The target was a yeast protein containing a cytochrome b5 heme-binding domain.

Target sequence: MSESQEQQPAQEPELNEFQKYNASVDRTKLPLFTRAQLQQYNGVDKPELYVAIRGMIYDVTHNSKSYGPGKAYNRLVGRDASRQLGTNKLQLGPNEQLEDEPDNTWYTGDLTEKQNGVVDKWGEFFRKRYKIIGMVVDQERSRK

The binder was a nanobody, with this starting sequence: EVQLVESGGGLVQAGGSLRLSCVASGISEDLFHMAWYRQPPGNERDWVATILDDIELYADSVKGRFTVSRDNAKNTLYLQMNSLEPEDTATYYCWDDDEDIWGQGTLVTVSS

Predicted structure:
Amino acid sequence: MSESQEQQPAQEPELNEFQKYNASVDRTKLPLFTRAQLQQYNGVDKPELYVAIRGMIYDVTHNSKSYGPGKAYNRLVGRDASRQLGTNKLQLGPNEQLEDEPDNTWYTGDLTEKQNGVVDKWGEFFRKRYKIIGMVVDQERSRK
Amino acid sequence: EVQLVESGGGLVQAGGSLRLSCVASGISEDLFHMAWYRQPPGNERDWVATILDDIELYADSVKGRFTVSRDNAKNTLYLQMNSLEPEDTATYYCWDDDEDIWGQGTLVTVSS
């Protein structure tokens, strides 16, 4: 008969399996995706569902009830959704594009500190539930 | 095992207000990522509002009229619905992303 261990209140709770996996990721060895490649992982063109936040790609395939075709969060799939999350807009309109980036779902350089905090909170949430499987590589010049 | 039970639906005239409740049982952690959805008669289930930690997100159609909140002491998620319109008529569902669990739904009917 084993007793449950006493726990002290701590600043950092115990990490779950996803958090442990994601903390161990060597970012220099992650597969690299262009935005065009990422776009294919939408549950239609390819069966997998990927969402990127701040350039990190997460595999959300196991939560197709939220991210699958026709579902609430499907508009985040196949792209870096940082801007959509930071602006509280699950679907950006055509007129919310940077001049040289027709589908700007990701650029956060013009967002407020509060809005960037929202993006970072979504990133924390994703790291608790989804594995990091890659990085997006072709987003630097769109901040203009 | 986690279970969600919605309540507070009913018949209300346009311009009125209702507060929906979703009580969670079997929860060992805070209600971290939860959402309200609604299914209008003859239509698909649509997203309404999400609470993620201290962050609230709203569908454009309800922004400014609906407020999501929670009471961790009671393991209860709320949806305060103000300035109701006939287009808000639907069965409202509470959803827990972590467990992929839906409640049974509560019917809201807004008459003109």
């Amino acid at each position: 008969m084993s007793e449950s261990q006493e726990q002290q209140p701590a600043q950092e709770p115990e990490l779950n399996e996803f958090q442990k996996y994601n903390a161990s990721v060597d970012r220099t060895k992650l597969p690299l995706f262009t935005r065009a490649q990422l776009q294919q992982y939408n549950g239609v063109d390819k069966p997998e569902l990927y969402v990127a936040i701040r350039g990190m790609i997460y595999d959300v395939t196991h939560n197709s009830k939220s991210y699958g075709p026709g579902k609430a969060y499907n508009r985040l799939v196949g792209r870096d959704a940082s801007r959509q999350l930071g602006t509280n807009k699950l679907q950006l309109g055509p007129n919310e594009q940077l001049e040289d980036e027709p589908d700007n779902t990701w650029y956060t350089g013009d967002l407020t500190e509060k809005q960037n905090g929202v993006v970072d909170k979504w990133g924390e949430f994703f790291r608790k539930r989804y594995k990091i499987i890659g990085m997006v590589v072709d987003q630097e010049r769109s901040r203009k | 095992e986690v279970q969600l039970v919605e309540s507070g639906g009913g018949l209300v005239q346009a311009g009125g207000s209702l507060r929906l409740s979703c009580v969670a049982s079997g929860i060992s952690e805070d209600l971290f990522h939860m959402a309200w959805y609604r299914q209008p008669p003859g239509n698909e289930r649509d997203w309404v509002a999400t609470i993620l930690d201290d962050i609230e997100l709203y569908a454009d159609s309800v922004k400014g009229r609906f407020t999501v909140s929670r009471d961790n002491a009671k393991n209860t998620l709320y949806l305060q619905m103000n300035s109701l319109e006939p287009e808000d008529t639907a069965t409202y569902y509470c959803w827990d992303d972590d467990e992929d669990i839906w409640g049974q739904g509560t019917l809201v009917t807004v008459s003109s």

The target site combined helical residues, including Arg75, Lys121, Trp122, Phe125, Lys128 and Arg129, with loop residues such as Asn63, Lys65, Ser66, Tyr73, Asn88 and Leu90. Numbering ran sequentially along each chain and followed no antibody scheme. All structures and binding outcomes were computed predictions, not measurements. Each step mutated the parent, meaning the best nanobody up to that point.

## Step 1: position 52

Leucine 52, in the binder's CDR2 loop, was mutated to phenylalanine. Its original contacts were unknown, since the starting design could not be placed reliably on the target. In essence, the mutation pushed predicted binding downward, and it was dropped. The variant's placement was also uncertain, leaving no structural explanation.

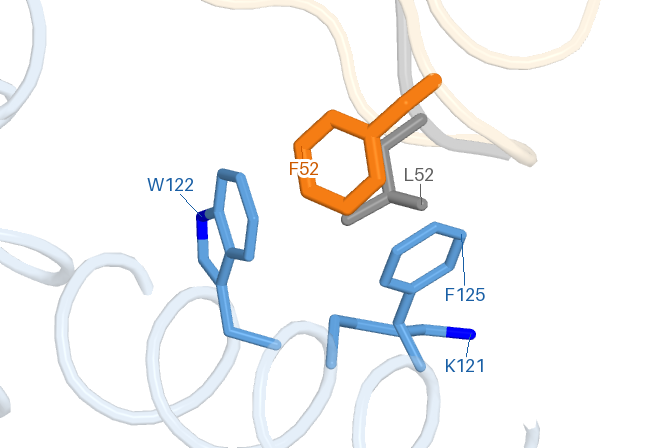
Leucine 52 to phenylalanine, with the old side chain gray, the new one orange, and target Lys121, Trp122 and Phe125 blue. In every panel, a dashed line is a polar contact in that particular model; the description keeps to bonds found in a majority of the models.

## Step 2: positions 31, 53, 57 and 97

The mutations were leucine 31 to aspartate in CDR1, aspartate 53 to glutamate and leucine 57 to methionine in CDR2, and aspartate 97 to glutamate in CDR3. None of the old residues had assignable contacts. The predicted result was an improvement, and the variant became the parent.

The complex now had a defined arrangement. Binder Asp31 formed salt bridges with target Lys128 and Arg129, Met57 lay against target Leu90 and Trp122, and Glu97 hydrogen-bonded to target Asn63 and Ser66. Binder Glu53 had no consistent partner. An acid beside basic residues, a flexible nonpolar chain on a hydrophobic patch and a longer reach toward a polar loop could each have helped, but their effects were not separated.

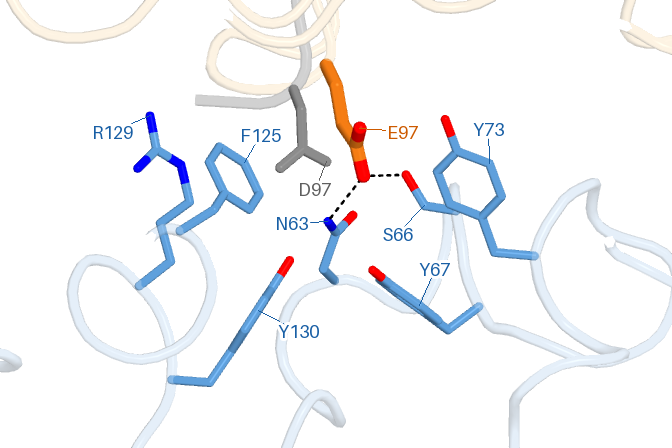
Aspartate 97 to glutamate, with target residues including Asn63, Ser66 and Tyr73.

## Step 3: positions 50, 54, 56 and 100

This step changed threonine 50 to alanine, aspartate 54 to proline and glutamate 56 to aspartate in CDR2, and aspartate 100 to asparagine in CDR3. Thr50 had hydrogen-bonded to target Tyr73, and Glu56 had shared a backbone hydrogen bond with target Asn88. Asp54 and Asp100 had formed salt bridges with target Lys121 and Lys65, respectively.

Of the two designs, the better predicted binder was the parent, which was kept. The variant had no dependable placement, perhaps because a hydrogen-bonding hydroxyl and two paired charges disappeared together.

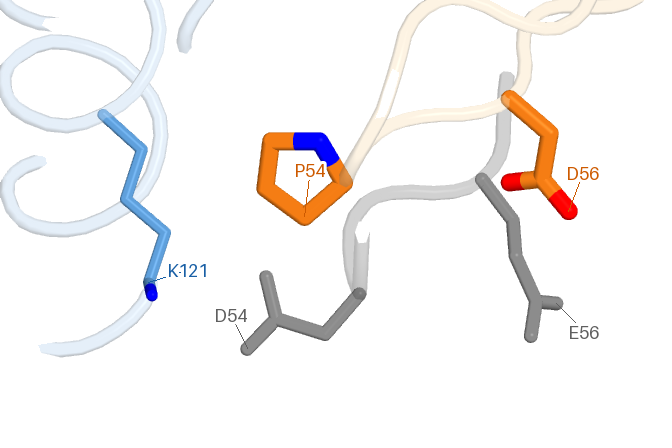
Aspartate 54 to proline and glutamate 56 to aspartate, with target Lys121.

## Step 4: positions 55, 58, 98 and 100

Isoleucine 55 to leucine and tyrosine 58 to lysine in CDR2 accompanied aspartate 98 to glutamate and aspartate 100 to tyrosine in CDR3. Ile55 had rested against target Lys121 and Trp122, whereas Tyr58 had lacked a regular contact. Asp98 had paired with target Arg129, and Asp100 with target Lys65.

Together, the mutations lowered predicted binding and were discarded. No reliable complex emerged. Lost charge pairing or altered nonpolar shape may have contributed.

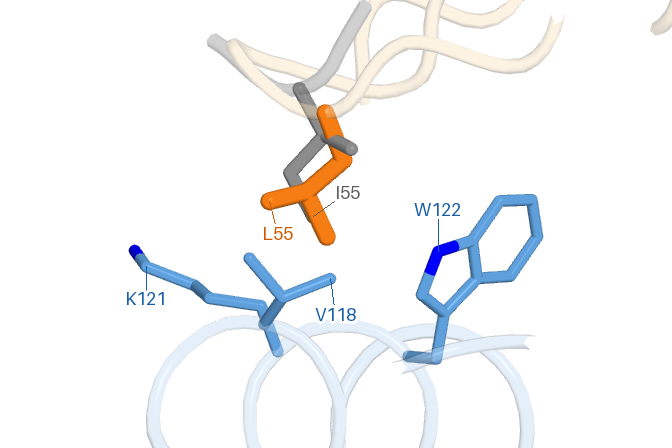
Isoleucine 55 to leucine, with target Val118, Lys121 and Trp122.

## Step 5: positions 33 and 97

Histidine 33 to valine in CDR1 was combined with glutamate 97 to leucine. His33 had leaned on target Phe125, and Glu97 had hydrogen-bonded to target Asn63 and Ser66.

In summary, the pair was a predicted setback, and the parent stayed. The variant's position on the target was uncertain. A leucine side chain cannot accept hydrogen bonds, which offered one explanation, although this step alone could not distinguish the two mutations.

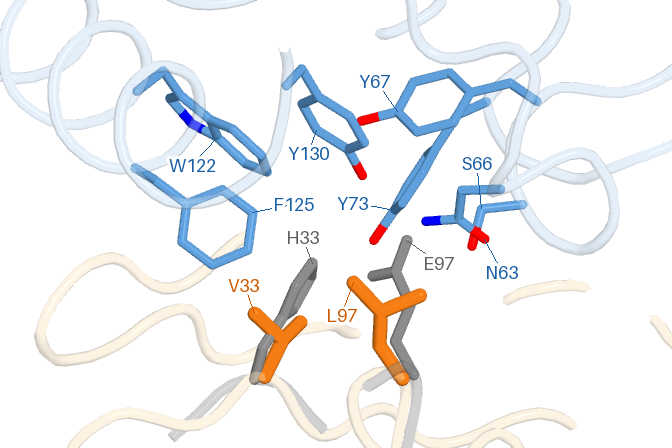
Glutamate 97 to leucine and histidine 33 to valine, overlaid on the parent's pose, with target residues including Asn63, Ser66 and Phe125.

## Step 6: positions 52, 54, 97 and 98

The mutations were leucine 52 to methionine, aspartate 54 to serine, glutamate 97 to histidine and aspartate 98 to proline. Leu52 had contacted target Trp122 and Phe125. Among the acids, Asp54 had engaged target Lys121, Glu97 target Asn63 and Ser66, and Asp98 target Arg129.

Between parent and variant, the parent was by far the better predicted binder and was retained. The variant could not be positioned with confidence. Removing three carboxylates plausibly spoiled the match to this basic, polar surface.

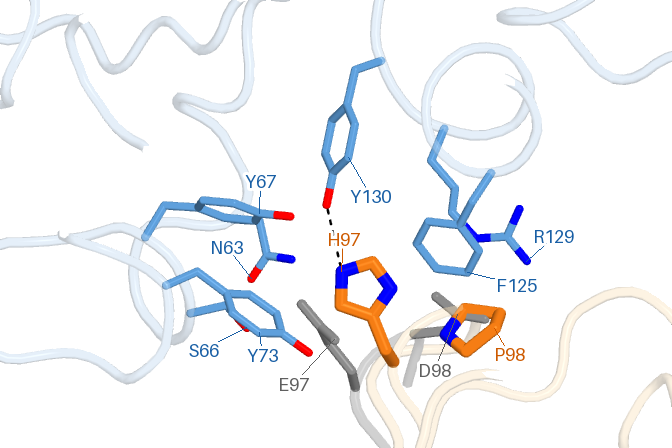
Glutamate 97 to histidine and aspartate 98 to proline, with target residues including Asn63, Ser66 and Arg129.

## Step 7: positions 53, 55, 95 and 98

This variant carried glutamate 53 to glutamine, isoleucine 55 to leucine, tryptophan 95 to methionine and aspartate 98 to arginine. Glu53 had lacked a stable partner, and Ile55 had touched target Lys121 and Trp122. In CDR3, Trp95 had lain against target Lys65 and Asp98 had paired with target Arg129.

The set drove predicted binding sharply downward and was rejected. No trustworthy arrangement was found. Repulsion between the new arginine and target Arg129 was one possible cause, and loss of the broad tryptophan ring another.

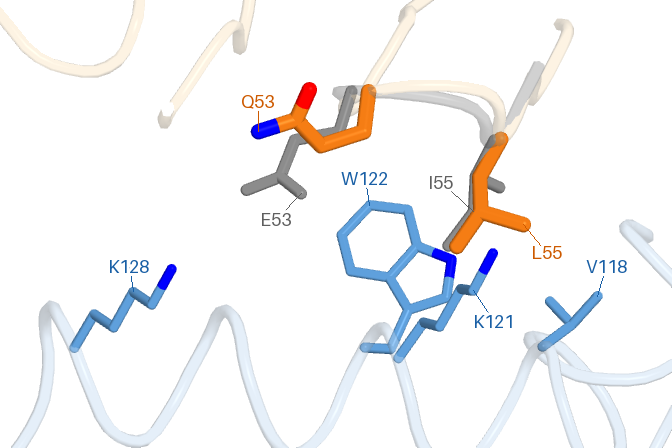
Isoleucine 55 to leucine and glutamate 53 to glutamine, with target Val118, Lys121, Trp122 and Lys128.

## Step 8: positions 55 and 97

Isoleucine 55 to phenylalanine was paired with glutamate 97 to methionine. Ile55 had packed against target Lys121 and Trp122, while Glu97 had bonded to target Asn63 and Ser66.

The computed verdict was a setback, so neither mutation was kept. The binding mode was unresolved. Methionine offered length without a carboxylate, and the phenyl ring may have crowded its neighbours.

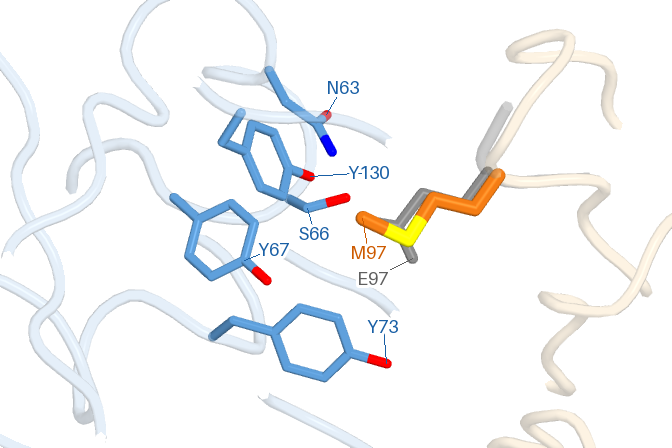
Glutamate 97 to methionine, overlaid on the parent's pose, with target residues including Asn63, Ser66 and Tyr73.

## Step 9: positions 31, 55, 57 and 97

The step changed aspartate 31 to tyrosine, isoleucine 55 to leucine, methionine 57 to leucine and glutamate 97 to tyrosine. Asp31 had paired with target Lys128 and Arg129, Ile55 and Met57 had both touched target Trp122, and Glu97 had bonded to target Asn63 and Ser66.

Of the two, the parent was expected to bind better, and it remained in place. The variant lacked a credible docked position. Replacing two acids with bulky neutral rings may have been costly, though the leucines could also have mattered.

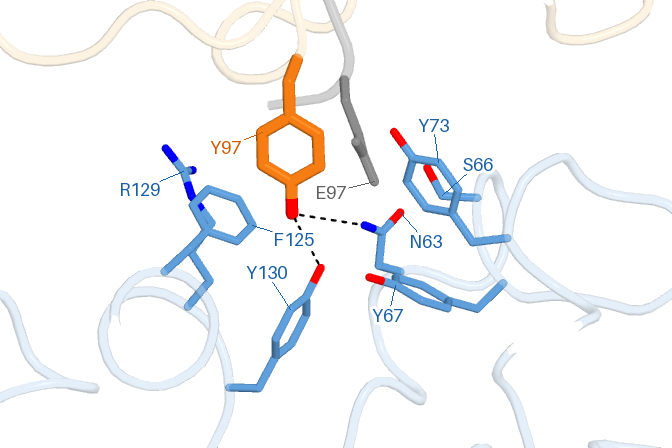
Glutamate 97 to tyrosine, with target residues including Asn63, Ser66 and Tyr73.

## Step 10: positions 50, 52, 54 and 58

All four mutations lay in CDR2: threonine 50 to glutamine, leucine 52 to isoleucine, aspartate 54 to alanine and tyrosine 58 to histidine. Thr50 had bonded to target Tyr73, Leu52 had met target Trp122 and Phe125, and Asp54 had paired with target Lys121. Tyr58 had made no persistent contact.

Overall, the set pushed modelled binding far downward and was abandoned. The complex was poorly defined. Alanine could not keep the salt bridge, and glutamine may have been too long to reproduce threonine's hydrogen bond.

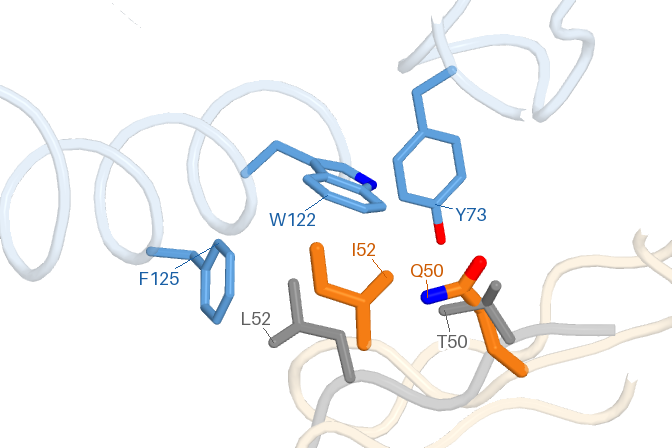
Leucine 52 to isoleucine and threonine 50 to glutamine, overlaid on the parent's pose, with target Tyr73, Trp122 and Phe125.

## Step 11: position 56

Glutamate 56, which had shared a backbone hydrogen bond with target Asn88, was mutated to threonine. The prediction amounted to a neutral change, and the parent was kept.

Thr56 preserved that bond, consistent with a contact that depended little on the side chain. The salt bridge from binder Asp54 to target Lys121 was lost without an evident net cost.

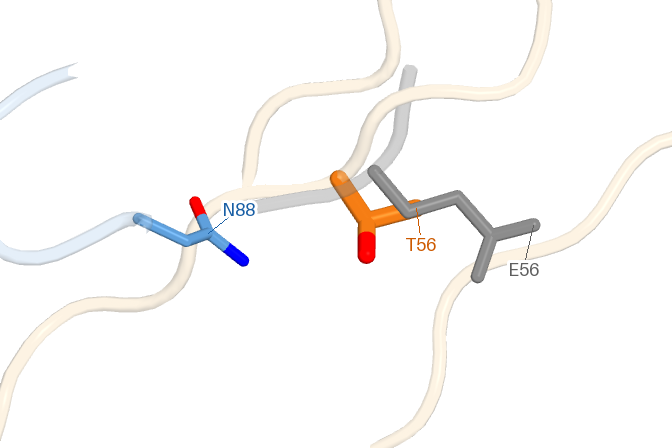
Glutamate 56 to threonine, with target Asn88.

## Step 12: position 33

Histidine 33, which had rested on target Phe125, was mutated to valine on its own. Of parent and variant, the better predicted binder was the variant, which became the new parent.

Val33 still contacted target Phe125, and a compact nonpolar group probably suited that ring better than a polar imidazole. Because step 5 had used the same parent, this result pointed to glutamate 97 to leucine as the liability there.

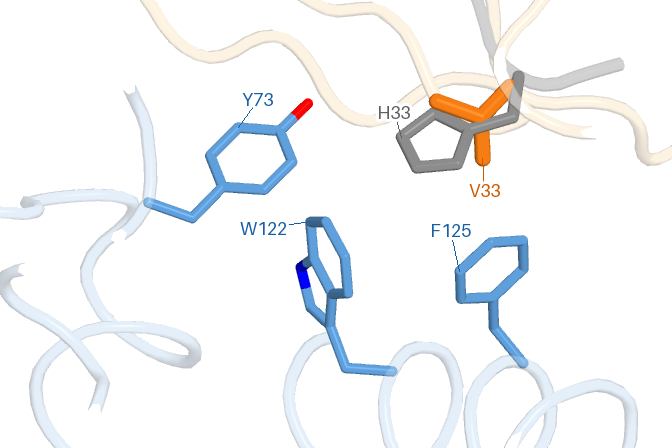
Histidine 33 to valine, with target Tyr73, Trp122 and Phe125.

## Step 13: positions 52 and 56

Leucine 52 to valine was combined with glutamate 56 to threonine. In the current parent, Leu52 had packed against target Trp122 and Phe125, while Glu56 had only grazed target Asn88.

The pair pushed predicted binding strongly upward, and both mutations were carried forward. Val52 kept both aromatic contacts, and Thr56 brushed target Asn88 and Trp122. Elsewhere, binder Glu53 gained a salt bridge with target Lys128, Met57 reached target Tyr73, and the binder's framework Lys63 hydrogen-bonded to the backbone of target Asn88.

The smaller valine may have let CDR2 settle closer, consistent with the poorer showing of variants carrying phenylalanine, methionine or isoleucine there. Thr56 alone had been neutral, but on an earlier parent, so a joint effect remained possible.

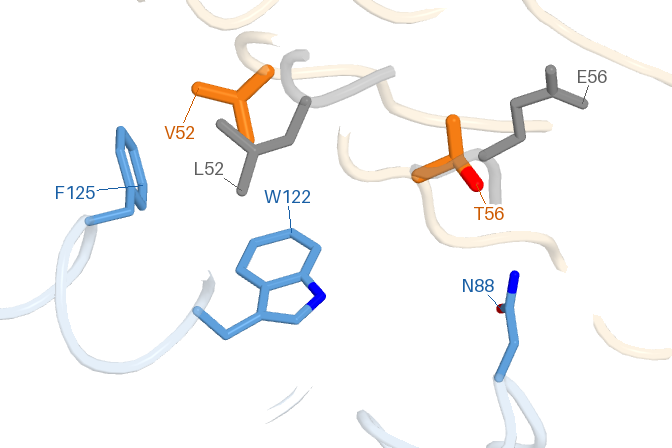
Leucine 52 to valine and glutamate 56 to threonine, with target Asn88, Trp122 and Phe125.

## Step 14: positions 54, 56, 95 and 98

The mutations were aspartate 54 to arginine, threonine 56 to glutamate, tryptophan 95 to threonine and aspartate 98 to tyrosine. Asp54 and Asp98 had paired with target Lys121 and Arg129, respectively. Trp95 had contacted target Lys65, and Thr56 had skimmed target Asn88 and Trp122.

The predicted outcome was a large setback, and the parent stood. The variant had no reliable orientation. Charge reversal beside target Lys121, removal of a second acid and loss of the tryptophan ring were all plausible contributors.

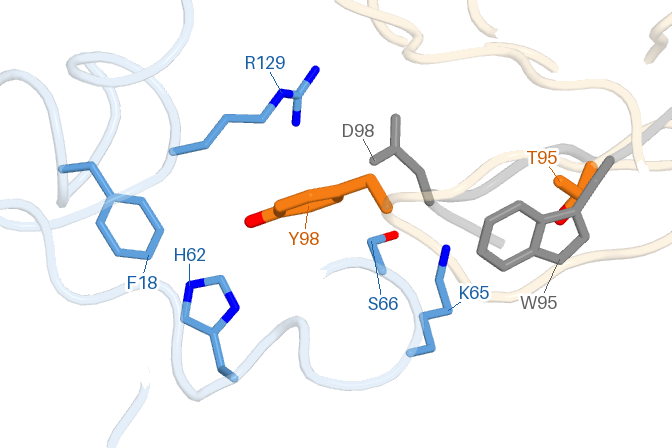
Aspartate 98 to tyrosine and tryptophan 95 to threonine, with target residues including Lys65, Ser66 and Arg129.

## Step 15: positions 32 and 100

Phenylalanine 32 to tyrosine in CDR1 accompanied aspartate 100 to glutamine. Phe32 had made marginal contact with target Arg129, and Asp100 had lain against target Lys65.

Of the two designs, the parent was much the better predicted binder and was retained. Both new residues kept the old contacts, but binder Trp95 lost its packing against target Lys65. Removing a negative charge near that lysine may have shifted it, although the contacts did not fully explain so large a drop.

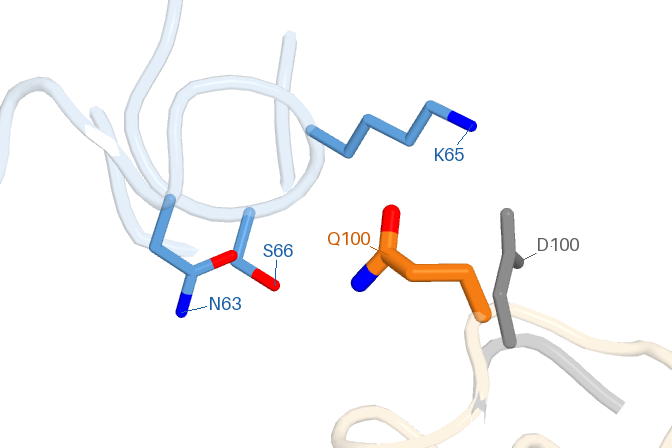
Aspartate 100 to glutamine, with target Asn63, Lys65 and Ser66.

## Final design and target preferences

The best design came from step 13 and was predicted to bind far better than the start, with a confidently modelled interface. It carried the new residues Asp31, Val33, Val52, Glu53, Thr56, Met57 and Glu97.

Final sequence: EVQLVESGGGLVQAGGSLRLSCVASGISEDDFVMAWYRQPPGNERDWVATIVEDITMYADSVKGRFTVSRDNAKNTLYLQMNSLEPEDTATYYCWDEDEDIWGQGTLVTVSS

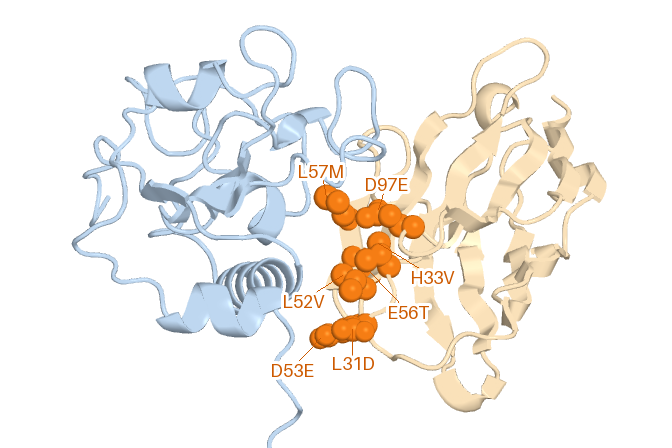
The whole final complex, with the target pale blue, the binder pale orange and side chains differing from the start as orange spheres.

The predictions favored a nonpolar centre, with small valines at binder positions 33 and 52 against target Phe125, and Val52, Ile55 and Met57 against target Trp122. Binder Met57 and framework Trp47 covered target Tyr73 and Leu90, while binder Thr50 hydrogen-bonded to that tyrosine.

Around this centre, they favored acids. Binder Glu53, Asp54, Asp60 and Asp98 paired with target Lys128, Lys121, Arg75 and Arg129, respectively, and Glu97 hydrogen-bonded to target Asn63, Ser66 and Tyr73. Binder Asp31 ended with a backbone hydrogen bond to target Arg129, while Trp95 and Asp100 rested against target Lys65.

The predictions argued against leucine at binder position 97 and, less securely, a bulky ring at 52. Variants that removed interface acids, replaced them with arginine, or gave up Thr50, Ile55 or Trp95 were also disfavored, although those mutations were only ever tested in combination.